# Designing a nanobody against a Paenibacillus TfoX/Sxy family protein

The target is a TfoX/Sxy family protein from Paenibacillus sp., or possibly one domain of it. The site is mostly helical, with leucines and alanines lying among acidic side chains.

Target sequence: MIGANGKRIRNMGDVGARWLASVGITTLEELAAVGSVEAYWRIREKHDGVNIVALYAMEGALLDMHWNELPPEVKDALHEQVGYRPKTKRTKVGSRPDGTSRM

Starting nanobody (VHH) sequence: QVQLQESGGGLVQAGGSLRLSCAASGSIFRFRAVGWYRQAPGKEREQVAGILSPVYTKYADSVKGRFTISRDNDTVYLQMNSLKPEDTAVYYCAAEDLHTPRGSGGYDYWGQGTQVTVSS

Computed backbone of the complex, before any changes:
Amino acid sequence: MIGANGKRIRNMGDVGARWLASVGITTLEELAAVGSVEAYWRIREKHDGVNIVALYAMEGALLDMHWNELPPEVKDALHEQVGYRPKTKRTKVGSRPDGTSRM
Amino acid sequence: QVQLQESGGGLVQAGGSLRLSCAASGSIFRFRAVGWYRQAPGKEREQVAGILSPVYTKYADSVKGRFTISRDNDTVYLQMNSLKPEDTAVYYCAAEDLHTPRGSGGYDYWGQGTQVTVSS
């Protein structure tokens, strides 16, 4: 699925585009208004198989860079906001800071 | 059409604080990045801070720890603490259109500037 002006949201394939559309996000402007972290929570509430790479992809789209080129400080900030702990222990993508999320 | 407007400048004693705001006029417009620049008389304009997303900010070394950039919907702020006489300059906000490819050569929109004067 392509954004409203015919432009693809960078880093998002067909599946990612469907995930975003299911929560009302079809343009880069709409993604920017919601933000990558909130969009990530919304799509995880509706879909199985949404992993941390989806969060990187959305932040990368907002920054206009490939998801695997995110600066380490950006990844660290994203991980803190969603409660993710890479590499040493599996951390559930946990409760949102306000305690509303179950995963 | 987008126009940027700075506010919050003025005269302040060394050690004091000011908060600058940058607001857009016209149609609702989502910026990818907003930066603050400053230019003192006889000097080149320099970027002092930028916010590229809620989680990604950058600062010039000369202002790190003293200045904080933040955003609220379509308004961007520059909190300036521990001001020094060398911070005296005209401060400009500038914004990158969300659809401008990164690396295409800088910011698309510029404000008129606001004077900040720090007396010793």
């Amino acid at each position: 699925m392509i954004g409203a002006n015919g432009k693809r949201i960078r880093n998002m394939g067909d599946v990612g585009a469907r995930w975003l559309a299911s929560v009302g996000i079809t343009t880069l402007e709409e993604l920017a208004a919601v933000g990558s972290v909130e969009a990530y929570w919304r799509i995880r509430e509706k879909h199985d198989g949404v992993n941390i790479v989806a969060l990187y992809a959305m932040e990368g789209a907002l920054l206009d860079m490939h998801w695997n080129e995110l600066p380490p400080e950006v990844k660290d900030a994203l991980h803190e906001q969603v409660g993710y702990r890479p590499k040493t222990k599996r951390t559930k993508v946990g409760s949102r800071p306000d305690g509303t999320s179950r995963m | 059409q987008v126009q940027l407007q700075e506010s919050g400048g003025g005269l302040v004693q060394a050690g004091g604080s000011l908060r600058l705001s940058c607001a857009a006029s016209g149609s609702i417009f989502r910026f990818r990045a907003v930066g603050w620049y400053r230019q003192a008389p006889g000097k080149e304009r320099e970027q002092v801070a930028g916010i590229l997303s809620p989680v990604y900010t950058k600062y010039a070394d000369s202002v790190k720890g003293r200045f904080t950039i933040s955003r609220d919907n379509d308004t961007v702020y520059l909190q300036m603490n521990s001001l020094k006489p060398e911070d005296t300059a005209v401060y400009y906000c500038a914004a990158e259109d969300l659809h401008t490819p990164r690396g295409s050569g800088g910011y698309d929109y510029w404000g008129q500037g606001t004077q900040v004067t720090v007396s010793s």

Numbering is sequential along each chain and follows no antibody scheme. All structures and outcomes here are a prediction model's view of the interface, not laboratory measurements. Each round applies one or more swaps to the reference, the best binder so far.

## Round 1: Arg30Gln/Ser53Pro

In the starting binder, Arg30 of CDR1 grazes target Ala33, and Ser53 of CDR2 hydrogen-bonds to target Glu59. With Arg30Gln/Ser53Pro, interaction with the target is predicted to be disfavoured.

The variant cannot be placed reliably. Proline has no hydrogen bond donor to offer the glutamate, which may explain the loss, but either swap could be responsible.

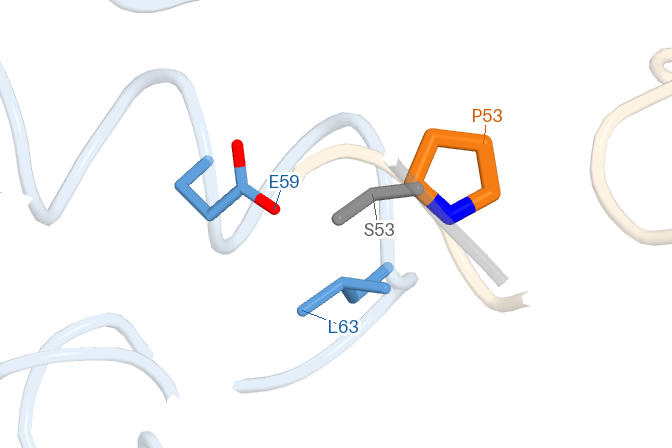
Ser53Pro overlaid on the reference pose near target Glu59 and Leu63, with the old side chain gray, the new one orange and target residues blue. In every panel, a dashed line is a polar contact in that particular model; the text follows the consensus of the predictions, so the two can differ.

## Round 2: Tyr56Thr

Tyr56 in CDR2 lies against target Leu63, Pro71, Glu73 and Val74. The predicted change in binding for Tyr56Thr is a decrease.

No dependable arrangement of the complex emerges. Threonine is probably too short to cover the surface that the aromatic ring spans.

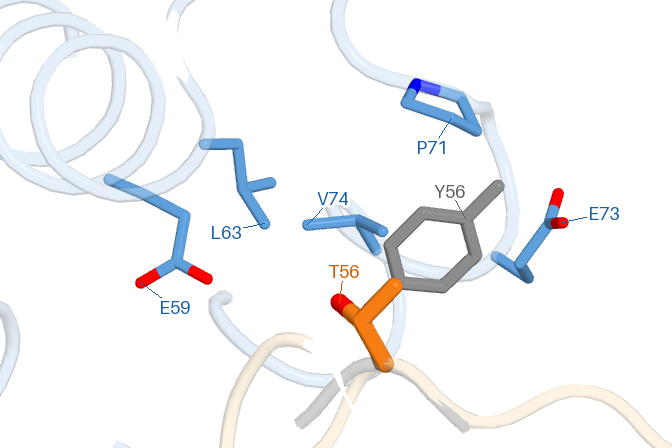
Tyr56Thr overlaid on the reference pose beside target Leu63, Pro71, Glu73 and Val74.

## Round 3: Arg102Tyr

Arg102 in CDR3 rests on target Asp64 and hydrogen-bonds to it through its own backbone. With Arg102Tyr, the binder is expected to end up binding worse.

Its position on the target is uncertain. Tyrosine could in principle make the same backbone bond, so the likelier cost is the loss of positive charge beside the aspartate.

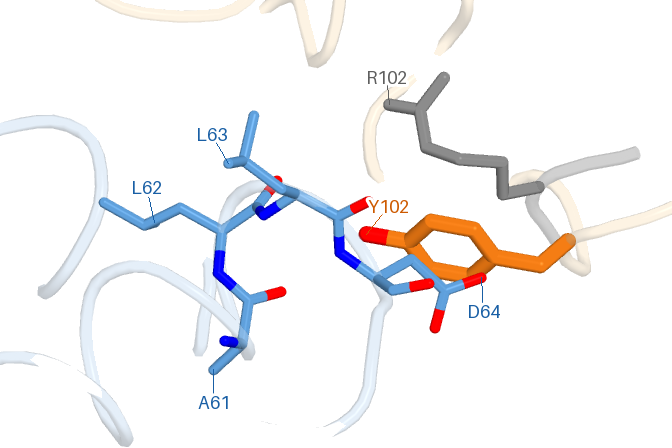
Arg102Tyr overlaid on the reference pose near target Leu62, Leu63 and Asp64.

## Round 4: Ile28Gly/Arg30Ile

Both swaps fall in CDR1, where Ile28 has no lasting contact with the target and Arg30 only brushes target Ala33. Should both be made, recognition of the target is predicted to improve, and this variant becomes the reference.

Gly28 makes no steady contact either, but Ile30 settles against target Glu29. Binder Ser53 gains packing with target Leu63, while binder Tyr56 leaves target Pro71. A compact isoleucine may suit the glutamate's carbon stem, or glycine may let the loop relax; the two effects cannot be separated.

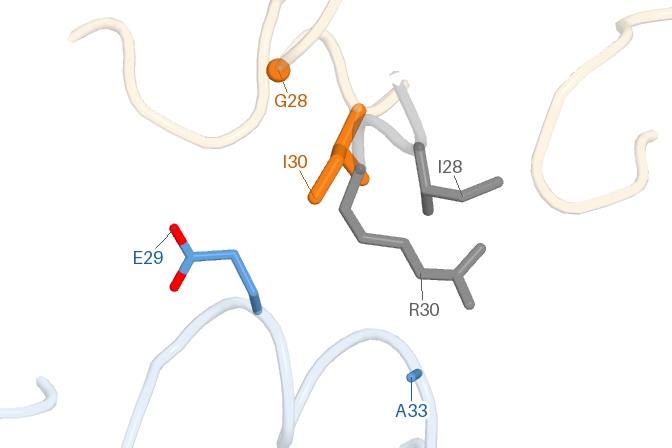
Arg30Ile and Ile28Gly with target Glu29 and Ala33.

## Round 5: Leu98Trp

Leu98 in CDR3 nestles among target Leu28, Glu29 and Ala32. The Leu98Trp variant shows much poorer predicted binding.

Its contacts cannot be assigned with confidence. Both side chains are hydrophobic, which suggests that the indole is too bulky for this spot on the helix.

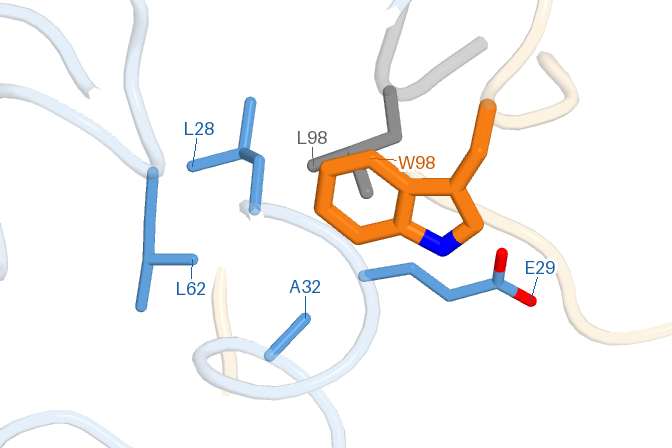
Leu98Trp with target Leu28, Glu29, Ala32 and Leu62.

## Round 6: Arg102Met

Binder Arg102 now hydrogen-bonds to the backbone of target Leu63, keeps its backbone bond to target Asp64, and leans on target Asp64 and Met65. With Arg102Met, the modelled interaction is strongly disfavoured.

No clear binding mode appears. Methionine is long and flexible but, like tyrosine, lacks the charged, hydrogen-donating guanidinium group that this part of the target seems to need.

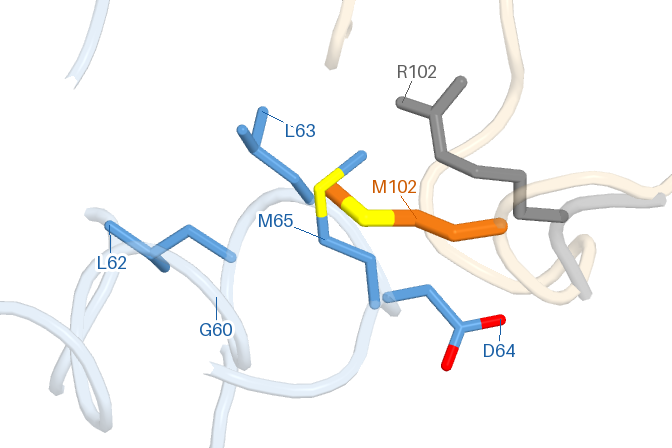
Arg102Met overlaid on the reference pose near target Leu63, Asp64 and Met65.

## Round 7: Pro54Asn

Pro54 in CDR2 sits against target Glu59. The computed change in binding for Pro54Asn is a large increase, and the swap joins the reference.

Asn54 itself only skims target Gly35 and Gln81, but its neighbours gain. Binder Val55 now packs against target Glu59 and makes a backbone hydrogen bond to target Gln81, and binder Tyr56 reaches target Ala77. Packing is lost between binder Ser53 and target Leu63, and between binder Arg102 and target Met65. Removing proline's ring plausibly frees CDR2 to fit the helices more closely.

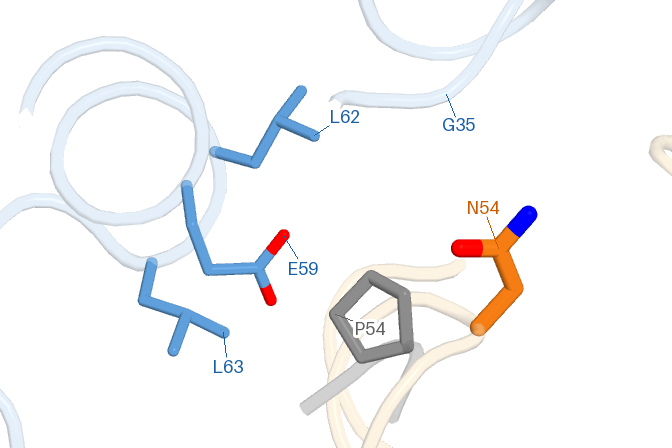
Pro54Asn with target Gly35, Glu59, Leu62 and Leu63.

## Round 8: Ile30Leu/Tyr56Leu

Binder Ile30 touches target Glu29, and binder Tyr56 covers target Glu73, Val74 and Ala77. With leucine at both positions, the nanobody is predicted to end up binding worse.

Leu30 keeps its partner, but Leu56 holds only target Glu73, and binder Leu98 loses target Glu29. Binder Lys58 gains a salt bridge to target Glu73, and binder Leu52 meets target Leu63. These gains apparently do not repay the lost packing, though neither swap is tested alone.

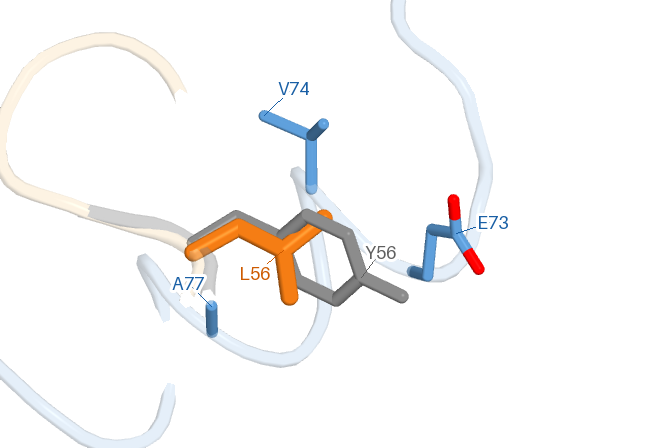
Tyr56Leu with target Glu73, Val74 and Ala77.

## Round 9: Ile30Phe/Leu98Tyr

Binder Ile30 and Leu98 share target Glu29, and Leu98 also contacts target Leu28 and Ala32. Should both become aromatic, recognition is expected to deteriorate sharply.

Phe30 hardly reaches target Ala32, and Tyr98 lies on target Leu28 and Leu62, so both leave the glutamate. Binder Leu52 gains target Leu63, while binder Tyr56 loses target Ala77. The rings may be too large to sit as the aliphatic residues do, in keeping with Leu98Trp.

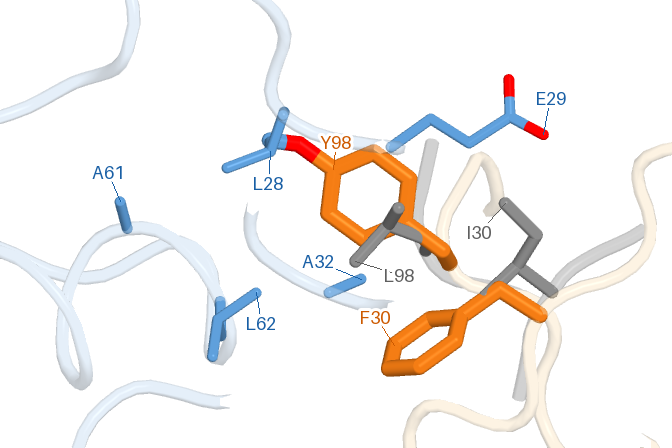
Leu98Tyr and Ile30Phe with target Leu28, Glu29, Ala32 and Leu62.

## Round 10: Arg32Glu

Arg32 in CDR1 hydrogen-bonds to the backbone of target Leu62 and lies along target Leu63. The Arg32Glu variant shows far poorer computed binding.

The prediction settles on no convincing complex. A glutamate side chain cannot donate to a backbone carbonyl, and its charge is probably unwelcome on this acidic surface.

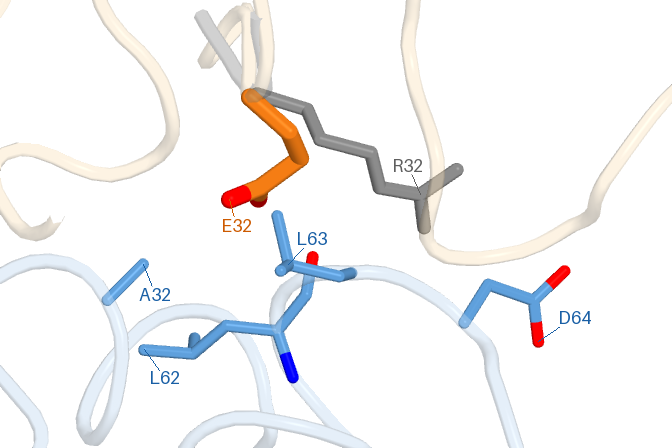
Arg32Glu overlaid on the reference pose near target Leu62, Leu63 and Asp64.

## Round 11: Tyr56Met/Pro101Thr

Binder Tyr56 spans target Glu73, Val74 and Ala77, while Pro101 in CDR3 has a glancing contact with target Asp64. Under this pair of swaps, the interaction is predicted to be heavily disfavoured.

Met56 keeps the tyrosine's partners, and Thr101 has no stable contact. Binder Leu52 and Arg102 even add packing with target Leu63 and Met65, respectively. The contacts do not explain the drop; the flat aromatic ring or proline's stiffening of CDR3 may matter.

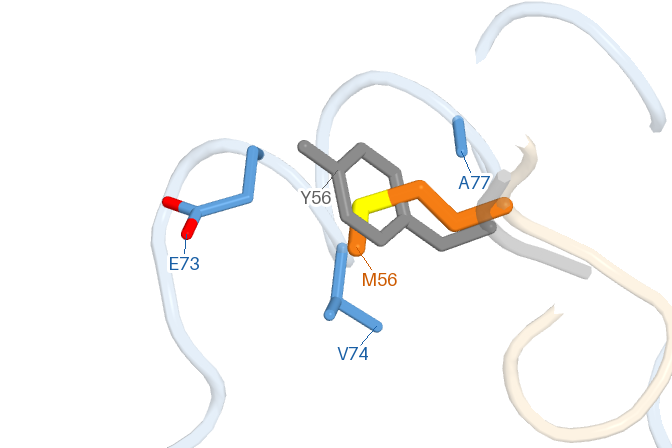
Tyr56Met with target Glu73, Val74 and Ala77.

## Round 12: Val55Thr

Val55 in CDR2 fits against target Glu59, Ala77 and Leu78, with its backbone bonded to target Gln81. The expected effect of Val55Thr on binding is a decrease.

Thr55 adds a hydrogen bond to target Glu59 and packing with target Gln81, but loses target Ala77. The two side chains have similar shapes, so the cost may come from stripping water off a hydroxyl in a largely nonpolar spot.

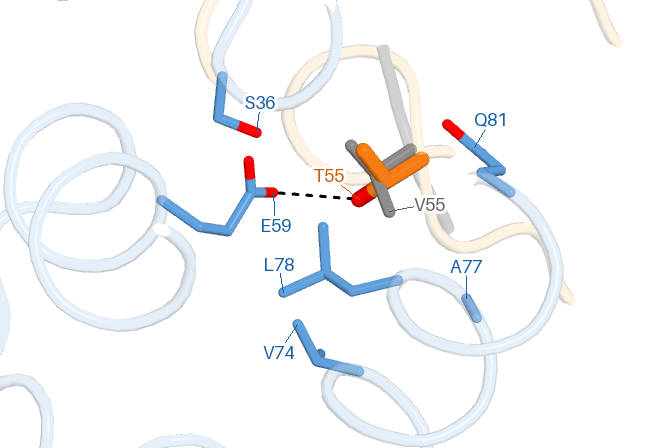
Val55Thr with target Glu59, Ala77, Leu78 and Gln81.

## Round 13: Leu52Ser/Ser53Leu

In CDR2, Leu52 lightly touches target Glu59, Leu63 and Val74, and Ser53 hydrogen-bonds to that glutamate. With the two residues exchanged, the binder ends up with much weaker modelled binding.

Its placement is unresolved. As with Ser53Pro, the hydroxyl is gone, which is a plausible cause, although shrinking binder Leu52 may contribute.

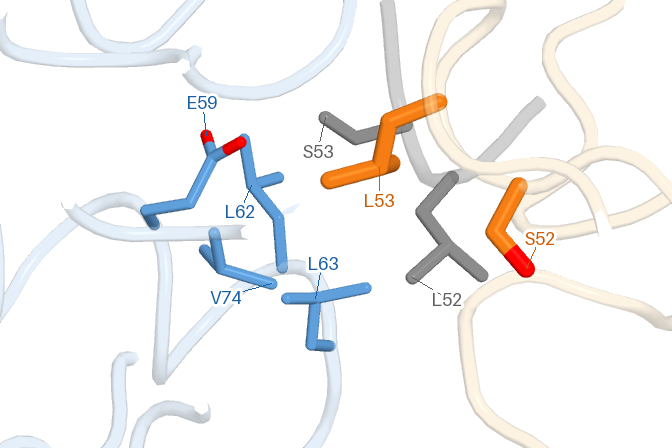
Ser53Leu and Leu52Ser with target Glu59, Leu62, Leu63 and Val74.

## Round 14: Ile30Gly/Asn54Asp

Binder Ile30 rests on target Glu29, and binder Asn54 just reaches target Gly35 and Gln81. Should these swaps be made, predicted recognition deteriorates greatly.

There is no trustworthy structure to inspect. Glycine removes a packing side chain, and aspartate may bring negative charge too near target Glu59. Either could account for the result.

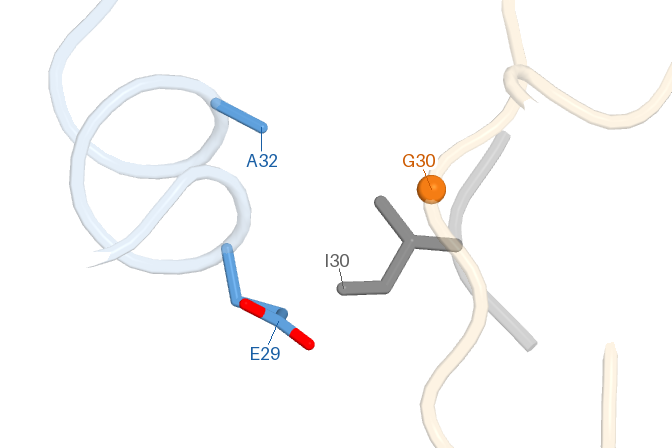
Ile30Gly overlaid on the reference pose beside target Glu29 and Ala32.

## Round 15: Leu98Trp

This swap is now made in the reference carrying Asn54, where binder Leu98 still contacts target Leu28, Glu29 and Ala32. The variant shows much poorer predicted binding.

As in round 5, the bound geometry is uncertain. The change in CDR2 apparently makes no room for a large ring in CDR3.

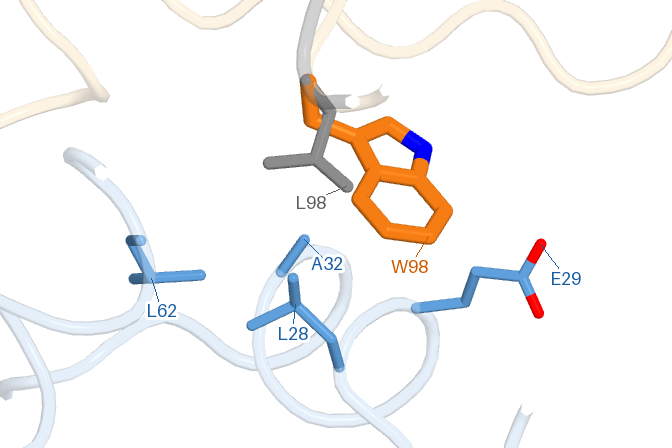
Leu98Trp beside target Leu28, Glu29, Ala32 and Leu62.

## Round 16: Arg32Pro/Leu52Phe

Binder Arg32 engages the backbone of target Leu62 and packs against target Leu63, while binder Leu52 grazes target Glu59, Leu63 and Val74. With Arg32Pro/Leu52Phe, the computed interaction is strongly disfavoured.

The nanobody finds no well-defined seat. Proline removes arginine's hydrogen bond donors and may distort CDR1, and any added crowding from phenylalanine cannot be judged separately.

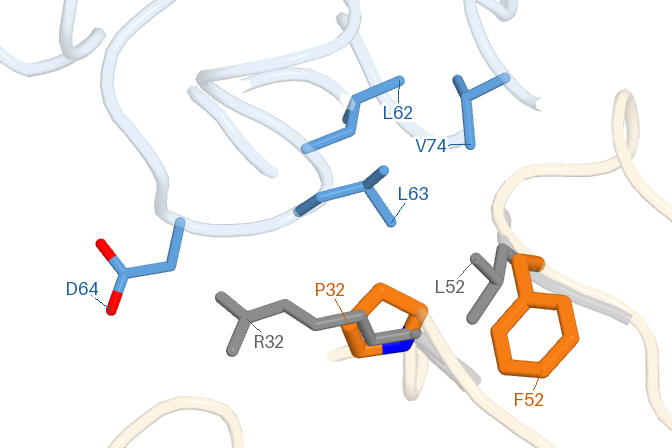
Arg32Pro and Leu52Phe overlaid on the reference pose near target Leu62, Leu63 and Val74.

## Round 17: Ser53Leu

Binder Ser53, the hydrogen bond partner of target Glu59, is here replaced alone. The predicted change in binding is a large decrease.

Leu53 packs against target Glu59, Leu62 and Leu63. Binder Leu52 gains target Leu63, and binder Tyr56 hydrogen-bonds to target Glu59, but binder Val55 loses its packing with target Glu59, Ala77 and Leu78. Besides removing serine's bond, the larger side chain seems to lever the valine off its patch.

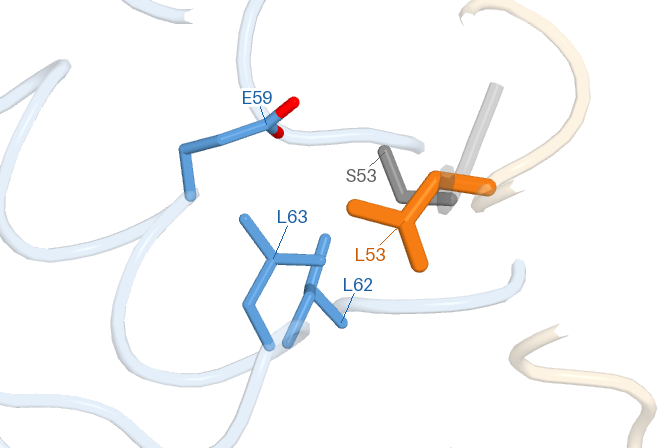
Ser53Leu with target Glu59, Leu62 and Leu63.

## Round 18: Arg32Lys/Val55Thr

Binder Arg32 contacts target Leu62 and Leu63, and binder Val55 contacts target Glu59, Ala77, Leu78 and Gln81. With Arg32Lys/Val55Thr, the nanobody is expected to end up binding far worse.

Lys32 stays on target Leu63 but lacks the bond to the backbone of target Leu62. Thr55 again bonds to target Glu59 and loses target Ala77. The drop exceeds that for Val55Thr alone, suggesting that lysine's charge cannot replace arginine's reach and bonding geometry.

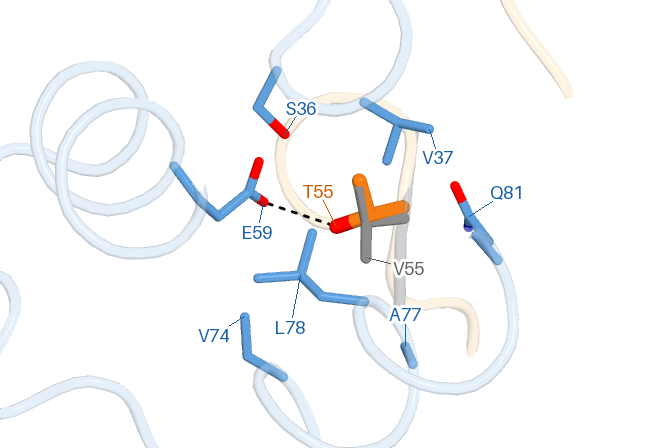
Val55Thr beside target Glu59, Ala77, Leu78 and Gln81.

## The resulting design and what the target wants

The best design overall is the reference from round 7, carrying Ile28Gly/Arg30Ile/Pro54Asn. It is predicted to bind far better than the starting nanobody, with moderate confidence in the modelled interface.

Final sequence: QVQLQESGGGLVQAGGSLRLSCAASGSGFIFRAVGWYRQAPGKEREQVAGILSNVYTKYADSVKGRFTISRDNDTVYLQMNSLKPEDTAVYYCAAEDLHTPRGSGGYDYWGQGTQVTVSS

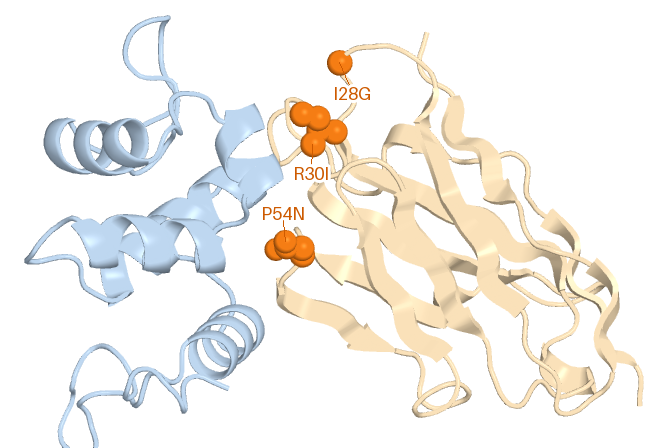
The whole final complex, with the target pale blue, the binder pale orange and the side chains that differ from the start as orange spheres.

The predictions favour a binder that meets the target's polar groups with Arg32 at the backbone of target Leu62, Arg102 at target Leu63 and Asp64, and a small hydrogen bond donor, Ser53, at target Glu59. Binder His99 also bonds to target Glu29, and framework Asn73 touches target Ala33, but neither is varied.

For packing, they favour a nonpolar Val55 against target Ala77 and Leu78, an aromatic Tyr56 across target Glu73, Val74 and Ala77, and a medium-sized aliphatic Leu98 at target Leu28, Glu29 and Ala32. They also prefer Gly28 with Ile30 in CDR1, supported only as a pair, and Asn54 over proline in CDR2, probably for the way it positions its neighbours.

Within the binder, the predictions argue against large rings at position 98, bulk at 53, a hydroxyl at 55, a smaller residue at 56 and replacing either Arg32 or Arg102. Several swaps add contacts and still lower predicted binding, so any new contact has to be weighed against the packing and hydrogen bonds it displaces.